Fitting a minibinder to the strands of an aldolase

A phenylalanine sits on one strand of this target, close to an arginine and a patch of leucine, isoleucine and valine, so that an oily surface meets a charged rim. The protein is a 2,4-dihydroxyhept-2-ene-1,7-dioic acid aldolase from the Parcubacteria group, or possibly one domain of it, and the binder was a helical minibinder of 90 residues. All structures and outcomes here come from a predictive model, and real binding may differ.

Target sequence: MEKEYDDWNKLKKDLSTKKSNIFFHKGDIWFASIGKNIGDEEDGKHSSFERPILIVRKFNNNIFLGIPLTLNEEKEGKYYHKLNSFSGSTAILSQVRLFDAKRLLRIIGKVENEELKEVKSKIRKIV

Starting binder: DDDDEDDDEDDDDEESIELLKALFKLFISRLKRVPKKGIKLSDKIEKIAIKVMKALKNPDDLKNFIKNNKLLREFSSAWDNVMELLAKNQ

Modelled complex:
């Protein structure tokens, strides 16, 4: 009888500490919520913006290294990479940064591993 | 899952370390470009910058940084603030 209370309390504790169960991997392309309002969702003036993000490296279940994508195919040069595996999109390498996985909304594609290696190499060259 | 080499993908701490180190170097370079006149950096940015500089000099600090979600989130927030300061003062 009292042990059932303990089991229930453990379940409630696990649920309260559980992060979003978003399973994401390097090479994924996700729509993500971009903006400052993840921690301030009740800010009535936020204008969150969805943007495709290429996941370059998963550091852990909560933090990943990502690159925003743009549909502007006229962007060229050292700071841009036109995706072959996800046509019509260009990775904005200069906007590489760490993202919170809670920003991830839905997956929309993947790049091939060889292209991902090329992207990682280009990131190292711009720093 | 290890059809190439000895499974260096999910356990590839060295790649993650090199990528984070590159981000740290970029962060410090950008921070140095923030105009010093009329702009006061927040205590949070200054504290993270100190930890980043220590991590660039000490591999153990860098490894501990990458394992600390709170530090990674604080760095990401400081990154955004520095980029905004640069955009507003350029």
């Amino acid at each position: 009888m009292e042990k059932e209370y303990d089991d229930w309390n453990k379940l409630k504790k696990d649920l309260s500490t559980k992060k979003s169960n978003i399973f994401f991997h390097k090479g994924d392309i996700w729509f993500a919520s971009i903006g400052k309002n993840i921690g301030d969702e009740e800010d009535g003036k936020h204008s969150s913006f969805e943007r495709p993000i290429l996941i370059v490296r998963k550091f852990n279940n909560n933090i990943f290294l990502g690159i925003p994508l743009t549909l502007n195919e006229e962007k060229e040069g050292k700071y841009y990479h036109k995706l072959n595996s996800f046509s019509g999109s260009t990775a904005i390498l200069s906007q590489v940064r760490l993202f919170d996985a809670k920003r991830l909304l839905r997956i929309i594609g993947k790049v091939e591993n060889e292209e991902l290696k090329e992207v990682k190499s280009k990131i190292r060259k711009i720093v | 899952d290890d059809d190439d080499e000895d499974d260096d993908e999910d356990d590839d701490d060295e790649e993650s370390i090199e990528l984070l180190k590159a981000l740290f170097k970029l962060f410090i370079s950008r921070l140095k470009r923030v105009p010093k006149k009329g702009i006061k950096l927040s205590d949070k940015i200054e504290k993270i910058a100190i930890k980043v500089m220590k991590a660039l000099k000490n591999p153990d600090d860098l490894k501990n940084f990458i394992k600390n979600n709170k530090l990674l989130r604080e760095f990401s927030s400081a990154w955004d603030n520095v980029m905004e300061l640069l955009a507003k003062n350029q």

At the start, the binder's helix 2 lay against the target's R57, L65, V96 and that phenylalanine, F59, while helix 5 covered the target's I63, R97 and L98. Each trial altered the baseline, the best design up to that point. Substitutions always refer to the binder.

The first trial made L72K and F75W in helix 5, where both old residues rested on target L98 and L72 also met I63. The calculation strongly disfavored the pair and could not place the binder reliably. A charge on a hydrophobic patch and a larger ring beside it are both plausible causes.

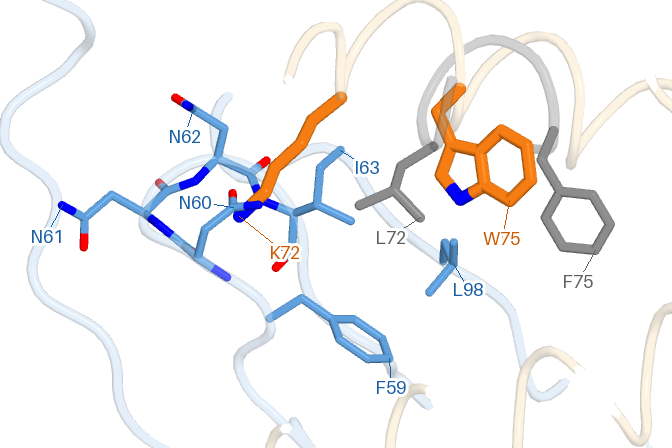
L72K and F75W laid onto the earlier pose near target F59, I63 and L98, with old side chains gray, new ones orange and target residues blue. In every panel, a dashed line is a polar contact in that particular model; the description keeps to bonds found in a majority of the models.

Trial 2 paired D12Q, at a loop residue with a backbone hydrogen bond to target R57, with L23I, at a leucine touching target L65, V96 and L98. Predicted binding was about the same, and the baseline stayed. Q12 only grazed R57 and I23 let go of L98, suggesting some slack in both contacts.

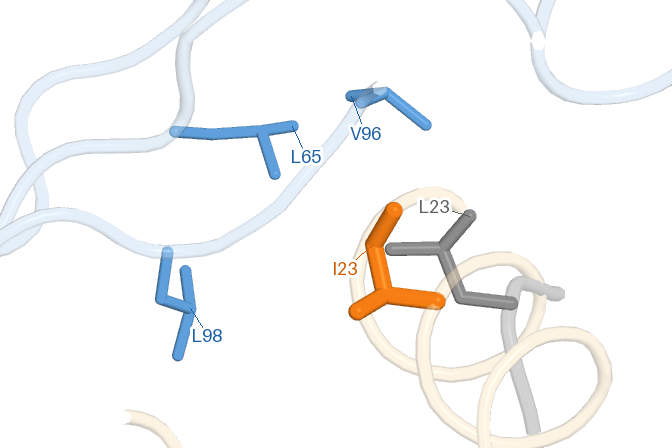
L23I beside target L65, V96 and L98.

Next came I66V and N69E. I66, in helix 4, leaned on target F59, and N69, in helix 5, hydrogen-bonded to target N60. The result was a large predicted gain, and it became the baseline. V66 still touched F59, now joined by binder L72, while E69 hydrogen-bonded to target N62 and lay along N62 and I63. Glutamate's longer reach may have helped, though the two substitutions were not tested apart.

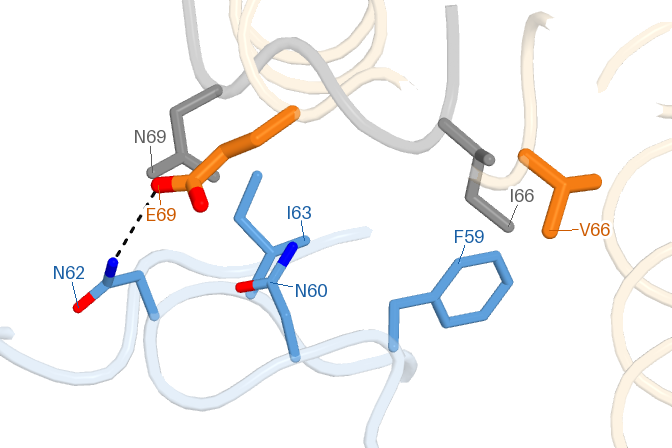
N69E and I66V with target F59, N60, N62 and I63.

In trial 4, D7E changed a residue with no lasting target contact, and L26M one that skimmed target S94, V96 and V127. The variant scored level with the baseline and was not kept. E7 remained free, while M26 settled against target V96, I126 and V127. Extra contact at this edge evidently did not guarantee a gain.

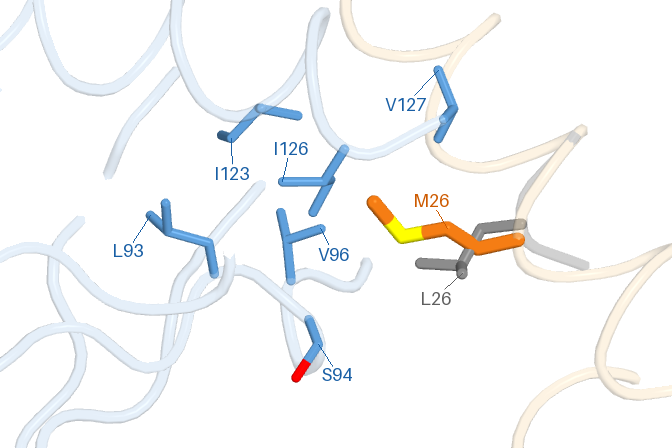
L26M near target V96, I126 and V127.

Trial 5 combined L26P at that edge with R73W and F75M. R73 had touched target I63 and formed a salt bridge with D100, and F75 had covered target L98. Predicted binding was much weaker. M75 kept L98 and W73 kept I63, but the salt bridge became a hydrogen bond. P26 made no stable contact, and binder K25 and R30 lost theirs. Proline may have distorted helix 2, and the missing charge pair could have added to the cost.

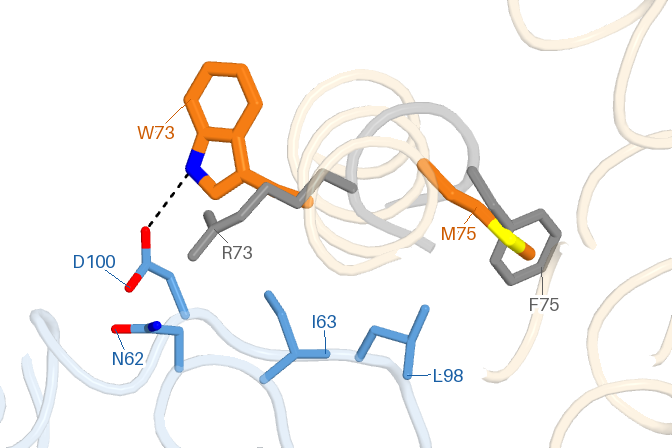
R73W and F75M facing target I63, L98 and D100.

D8R and K25R followed, at an aspartate with no regular partner and a lysine lying against target V127. This design scored below the baseline. R8 found no partner and R25 still met V127, while binder E15 and L20 lost packing against target R57 and F59. The cause is unclear, though added positive charge may suit this basic target poorly.

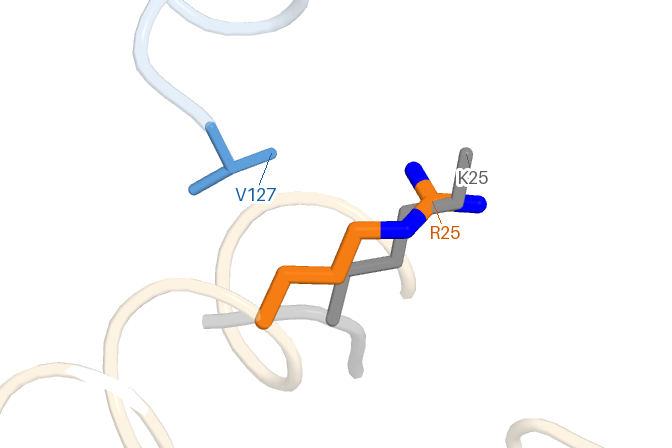
K25R next to target V127.

Trial 7 made S16V, L23I and V66I. S16 had hydrogen-bonded to target R57 and touched F59, L23 had reached across target L65, V96, R97 and L98, and V66 had met F59. The calculation gave a large predicted loss. V16 touched R57 without the hydrogen bond, binder D12 lost its bonds to R57, and I23 kept only L65 and V96. L23I had been tolerated earlier, so suspicion falls more on the missing serine hydroxyl or on I66, which still touched F59 but undid part of trial 3.

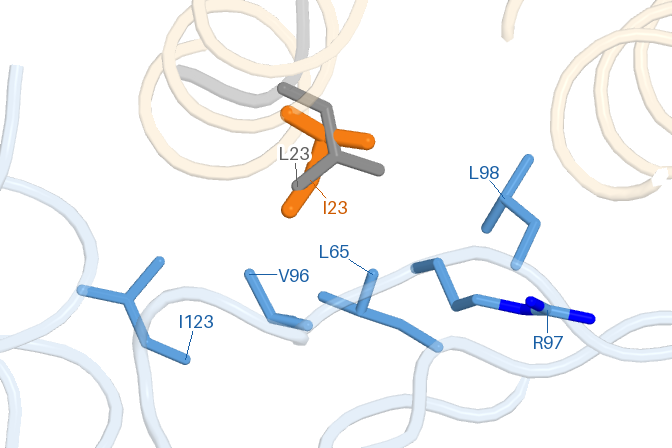
L23I among target L65, V96, R97 and L98.

Trial 8 stayed within helix 5, with E69D, R73I and F75Y. The old residues had engaged target N62 and I63, I63 and D100, and L98, respectively. The set was strongly disfavored, and the model found no convincing arrangement for the complex. Isoleucine cannot form a salt bridge with D100, and tyrosine brings a hydroxyl toward an oily surface, but neither can be singled out.

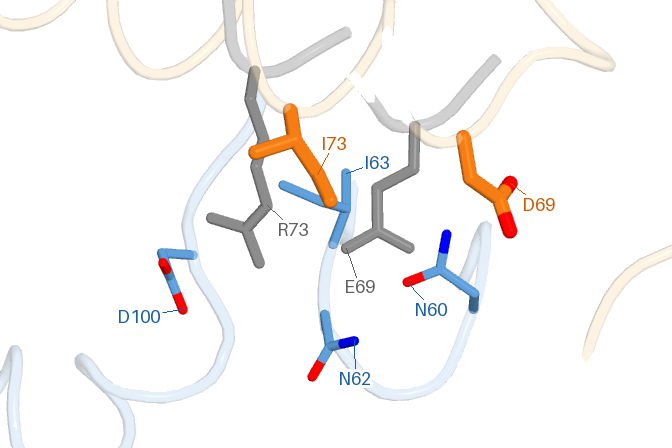
E69D and R73I near target N62, I63 and D100.

D8S and L72F then replaced the unpartnered aspartate and a leucine set against target F59 and L98. They were predicted to destabilize the complex considerably. S8 brushed target K58 and F59, and F72 touched F59, I63 and L98, but the binder shifted and D12 lost its bonds to target R57. The ring may have been too bulky to fit without moving the rest.

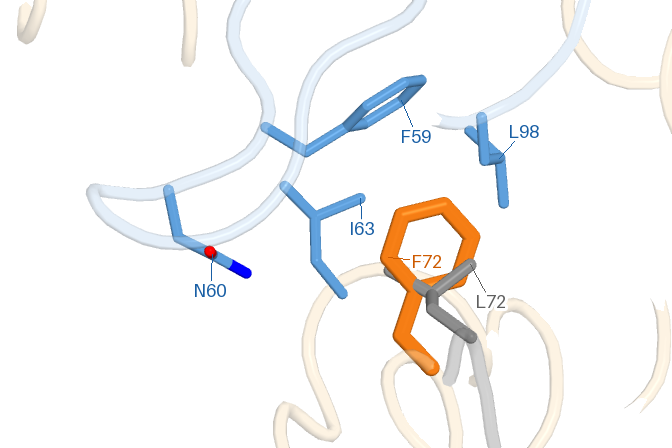
L72F among target F59, I63 and L98.

Trial 10 brought in D13Q, L20F and L72W. D13 had lightly touched target R57, while both leucines had pressed on F59. The variant scored far below the baseline, with no trustworthy placement on the target. Two larger aromatics probably crowded F59, in keeping with the previous trial.

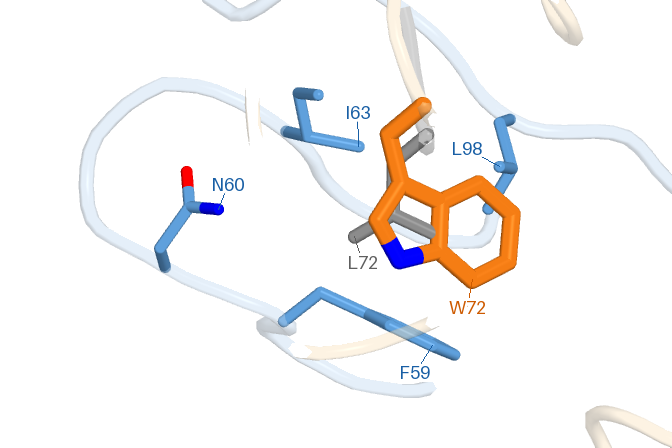
L72W laid onto the earlier pose beside target F59, I63 and L98.

In trial 11 the substitutions were D12S and E69A. D12 had held target R57 through packing, a salt bridge and its backbone, and E69 had engaged target N62 and I63. A large predicted loss followed. S12 kept only the backbone bond, A69 just grazed target N60, and binder R73 came away from I63. Since D12Q had been tolerated, the lost polar grip at 69 is the likelier cause.

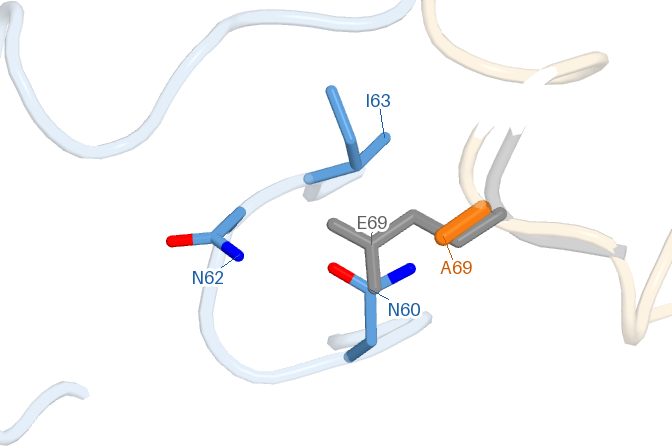
E69A opposite target N60, N62 and I63.

L20A and L26A shortened two leucines of helix 2, one on target F59 and the other skimming target S94, V96 and V127. Predicted binding fell sharply. A20 still touched F59, A26 had no lasting contact, and binder R73 again left target I63. Alanine offers much less hydrophobic surface, which could have loosened both the interface and the binder's own packing.

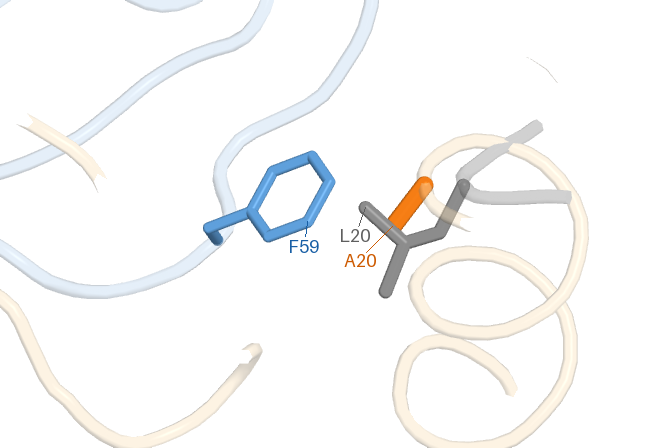
L20A beside target F59.

Trial 13 made D7W and A87N, at positions near either end of the binder that had no consistent target contact. The calculation was essentially indifferent, so the baseline stood. W7 glanced off target K26 and N87 stayed clear, as might be expected so far from the heart of the interface.

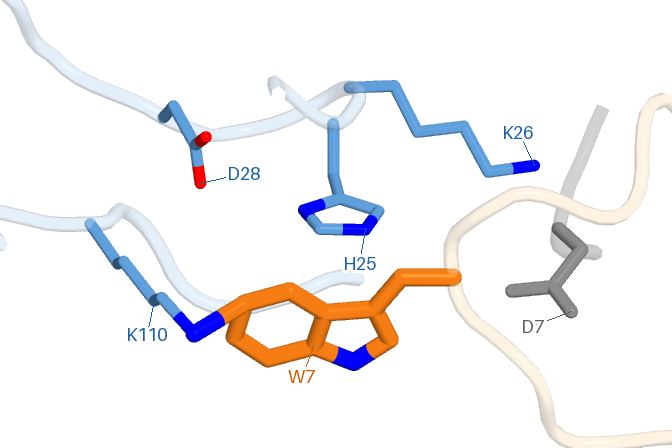
D7W near target H25, K26, D28 and K110.

Trial 14 joined L19V, L26Q and E69D. L19 had rested on target R57, L65 and K120, L26 had skimmed the edge near target V127, and E69 had engaged target N62 and I63. The design scored about even and was not adopted. The binder shifted, with V19 meeting target L65, V96 and I123, Q26 free, and D69 hydrogen-bonding to both N60 and N62. Binder D13 took over the salt bridge to target R57 from D12. Aspartate could therefore serve at 69, which points toward R73I or F75Y as the trouble in trial 8.

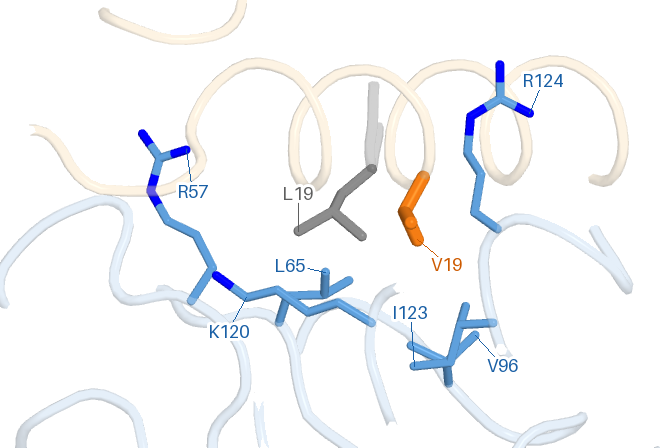
L19V among target R57, L65, V96, K120 and I123.

A22W and E69H came next, at a small residue tucked against target V127 and at the glutamate bonded to target N62. The pair was predicted to destabilize the complex greatly, leaving its arrangement uncertain. There may be no room for tryptophan at 22, and histidine may be a poor stand-in for a carboxylate at 69.

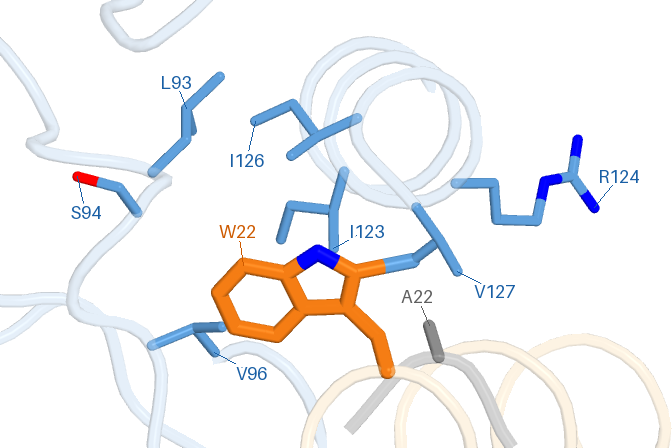
A22W near target V96, I123, I126 and V127.

Trial 16 repeated D8R and K25R, at the free aspartate and the lysine on target V127, and added S76A, at a serine hydrogen-bonded to the backbone of target L98. Predicted binding was weaker than the baseline's. Neither arginine held a contact, and A76 rested on L98 without the hydrogen bond. The loss resembled that from the arginines alone, hinting that this hydroxyl was dispensable.

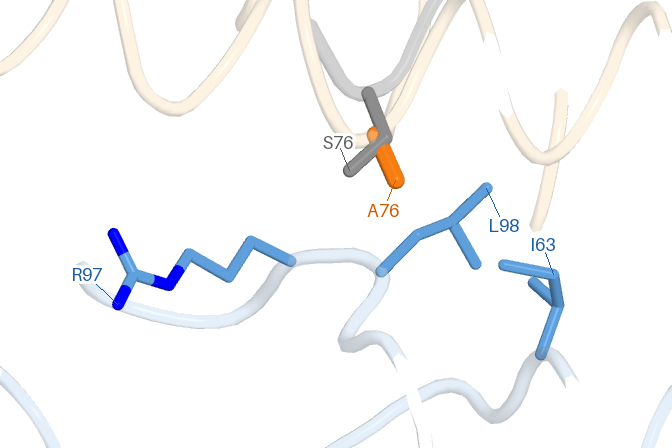
S76A with target I63, R97 and L98.

Trial 17 made D12G, I28L and S76M. D12 had gripped target R57, I28 had no regular target contact, and S76 had bonded to the backbone of target L98. The calculation favored this variant, which became the baseline. G12 kept the backbone bond to R57, and L28 stayed off the target. M76 spread across target I63, L98, F99 and D100, while binder L72 withdrew from F59 and L98. The long, flexible methionine probably filled space that serine left open, although no variant isolated it.

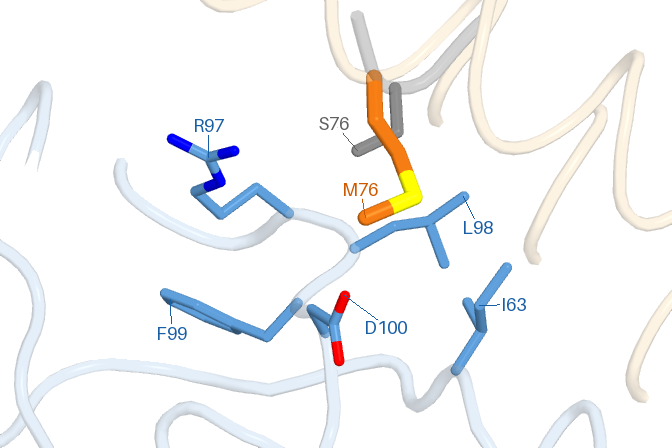
S76M against target I63, L98, F99 and D100.

That design was the best overall, carrying I66V and N69E from trial 3 and D12G, I28L and S76M from trial 17. It scored far above the start, with a confidently predicted interface.

Final binder: DDDDEDDDEDDGDEESIELLKALFKLFLSRLKRVPKKGIKLSDKIEKIAIKVMKALKNPDDLKNFVKNEKLLREFMSAWDNVMELLAKNQ

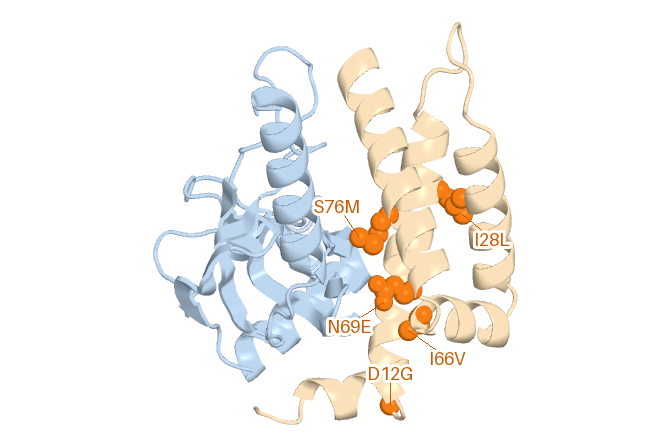
The final complex, with the target pale blue, the binder pale orange and side chains that differ from the start as orange spheres.

For this target, the predictions favor moderately sized hydrophobic side chains over the patch formed by F59, I63, L65, V96 and L98. In the binder, that meant leucine at 19, 20, 23 and 72, phenylalanine at 75 and methionine at 76, with valine at 66 nearby. Valine at 19 and isoleucine at 23 were each tolerated in one combination.

Around the patch, the predictions favor matching polar partners. These were a carboxylate at binder position 69 for target N62, S16 and E15 for target R57, R73 for target D100, and D80 for target R97, though E15 and D80 were never varied. Position 12 could bond to R57 through its backbone alone, and positions 7 and 87 seemed to matter little.

The choices to avoid, each seen only in combination, were lysine or an aromatic at 72, alanine or phenylalanine at 20, tryptophan at 22, proline in helix 2, arginines at 8 and 25, and any replacement of S16, R73 or F75 that was tried. Designs that lost the carboxylate at 69 also carried large predicted losses.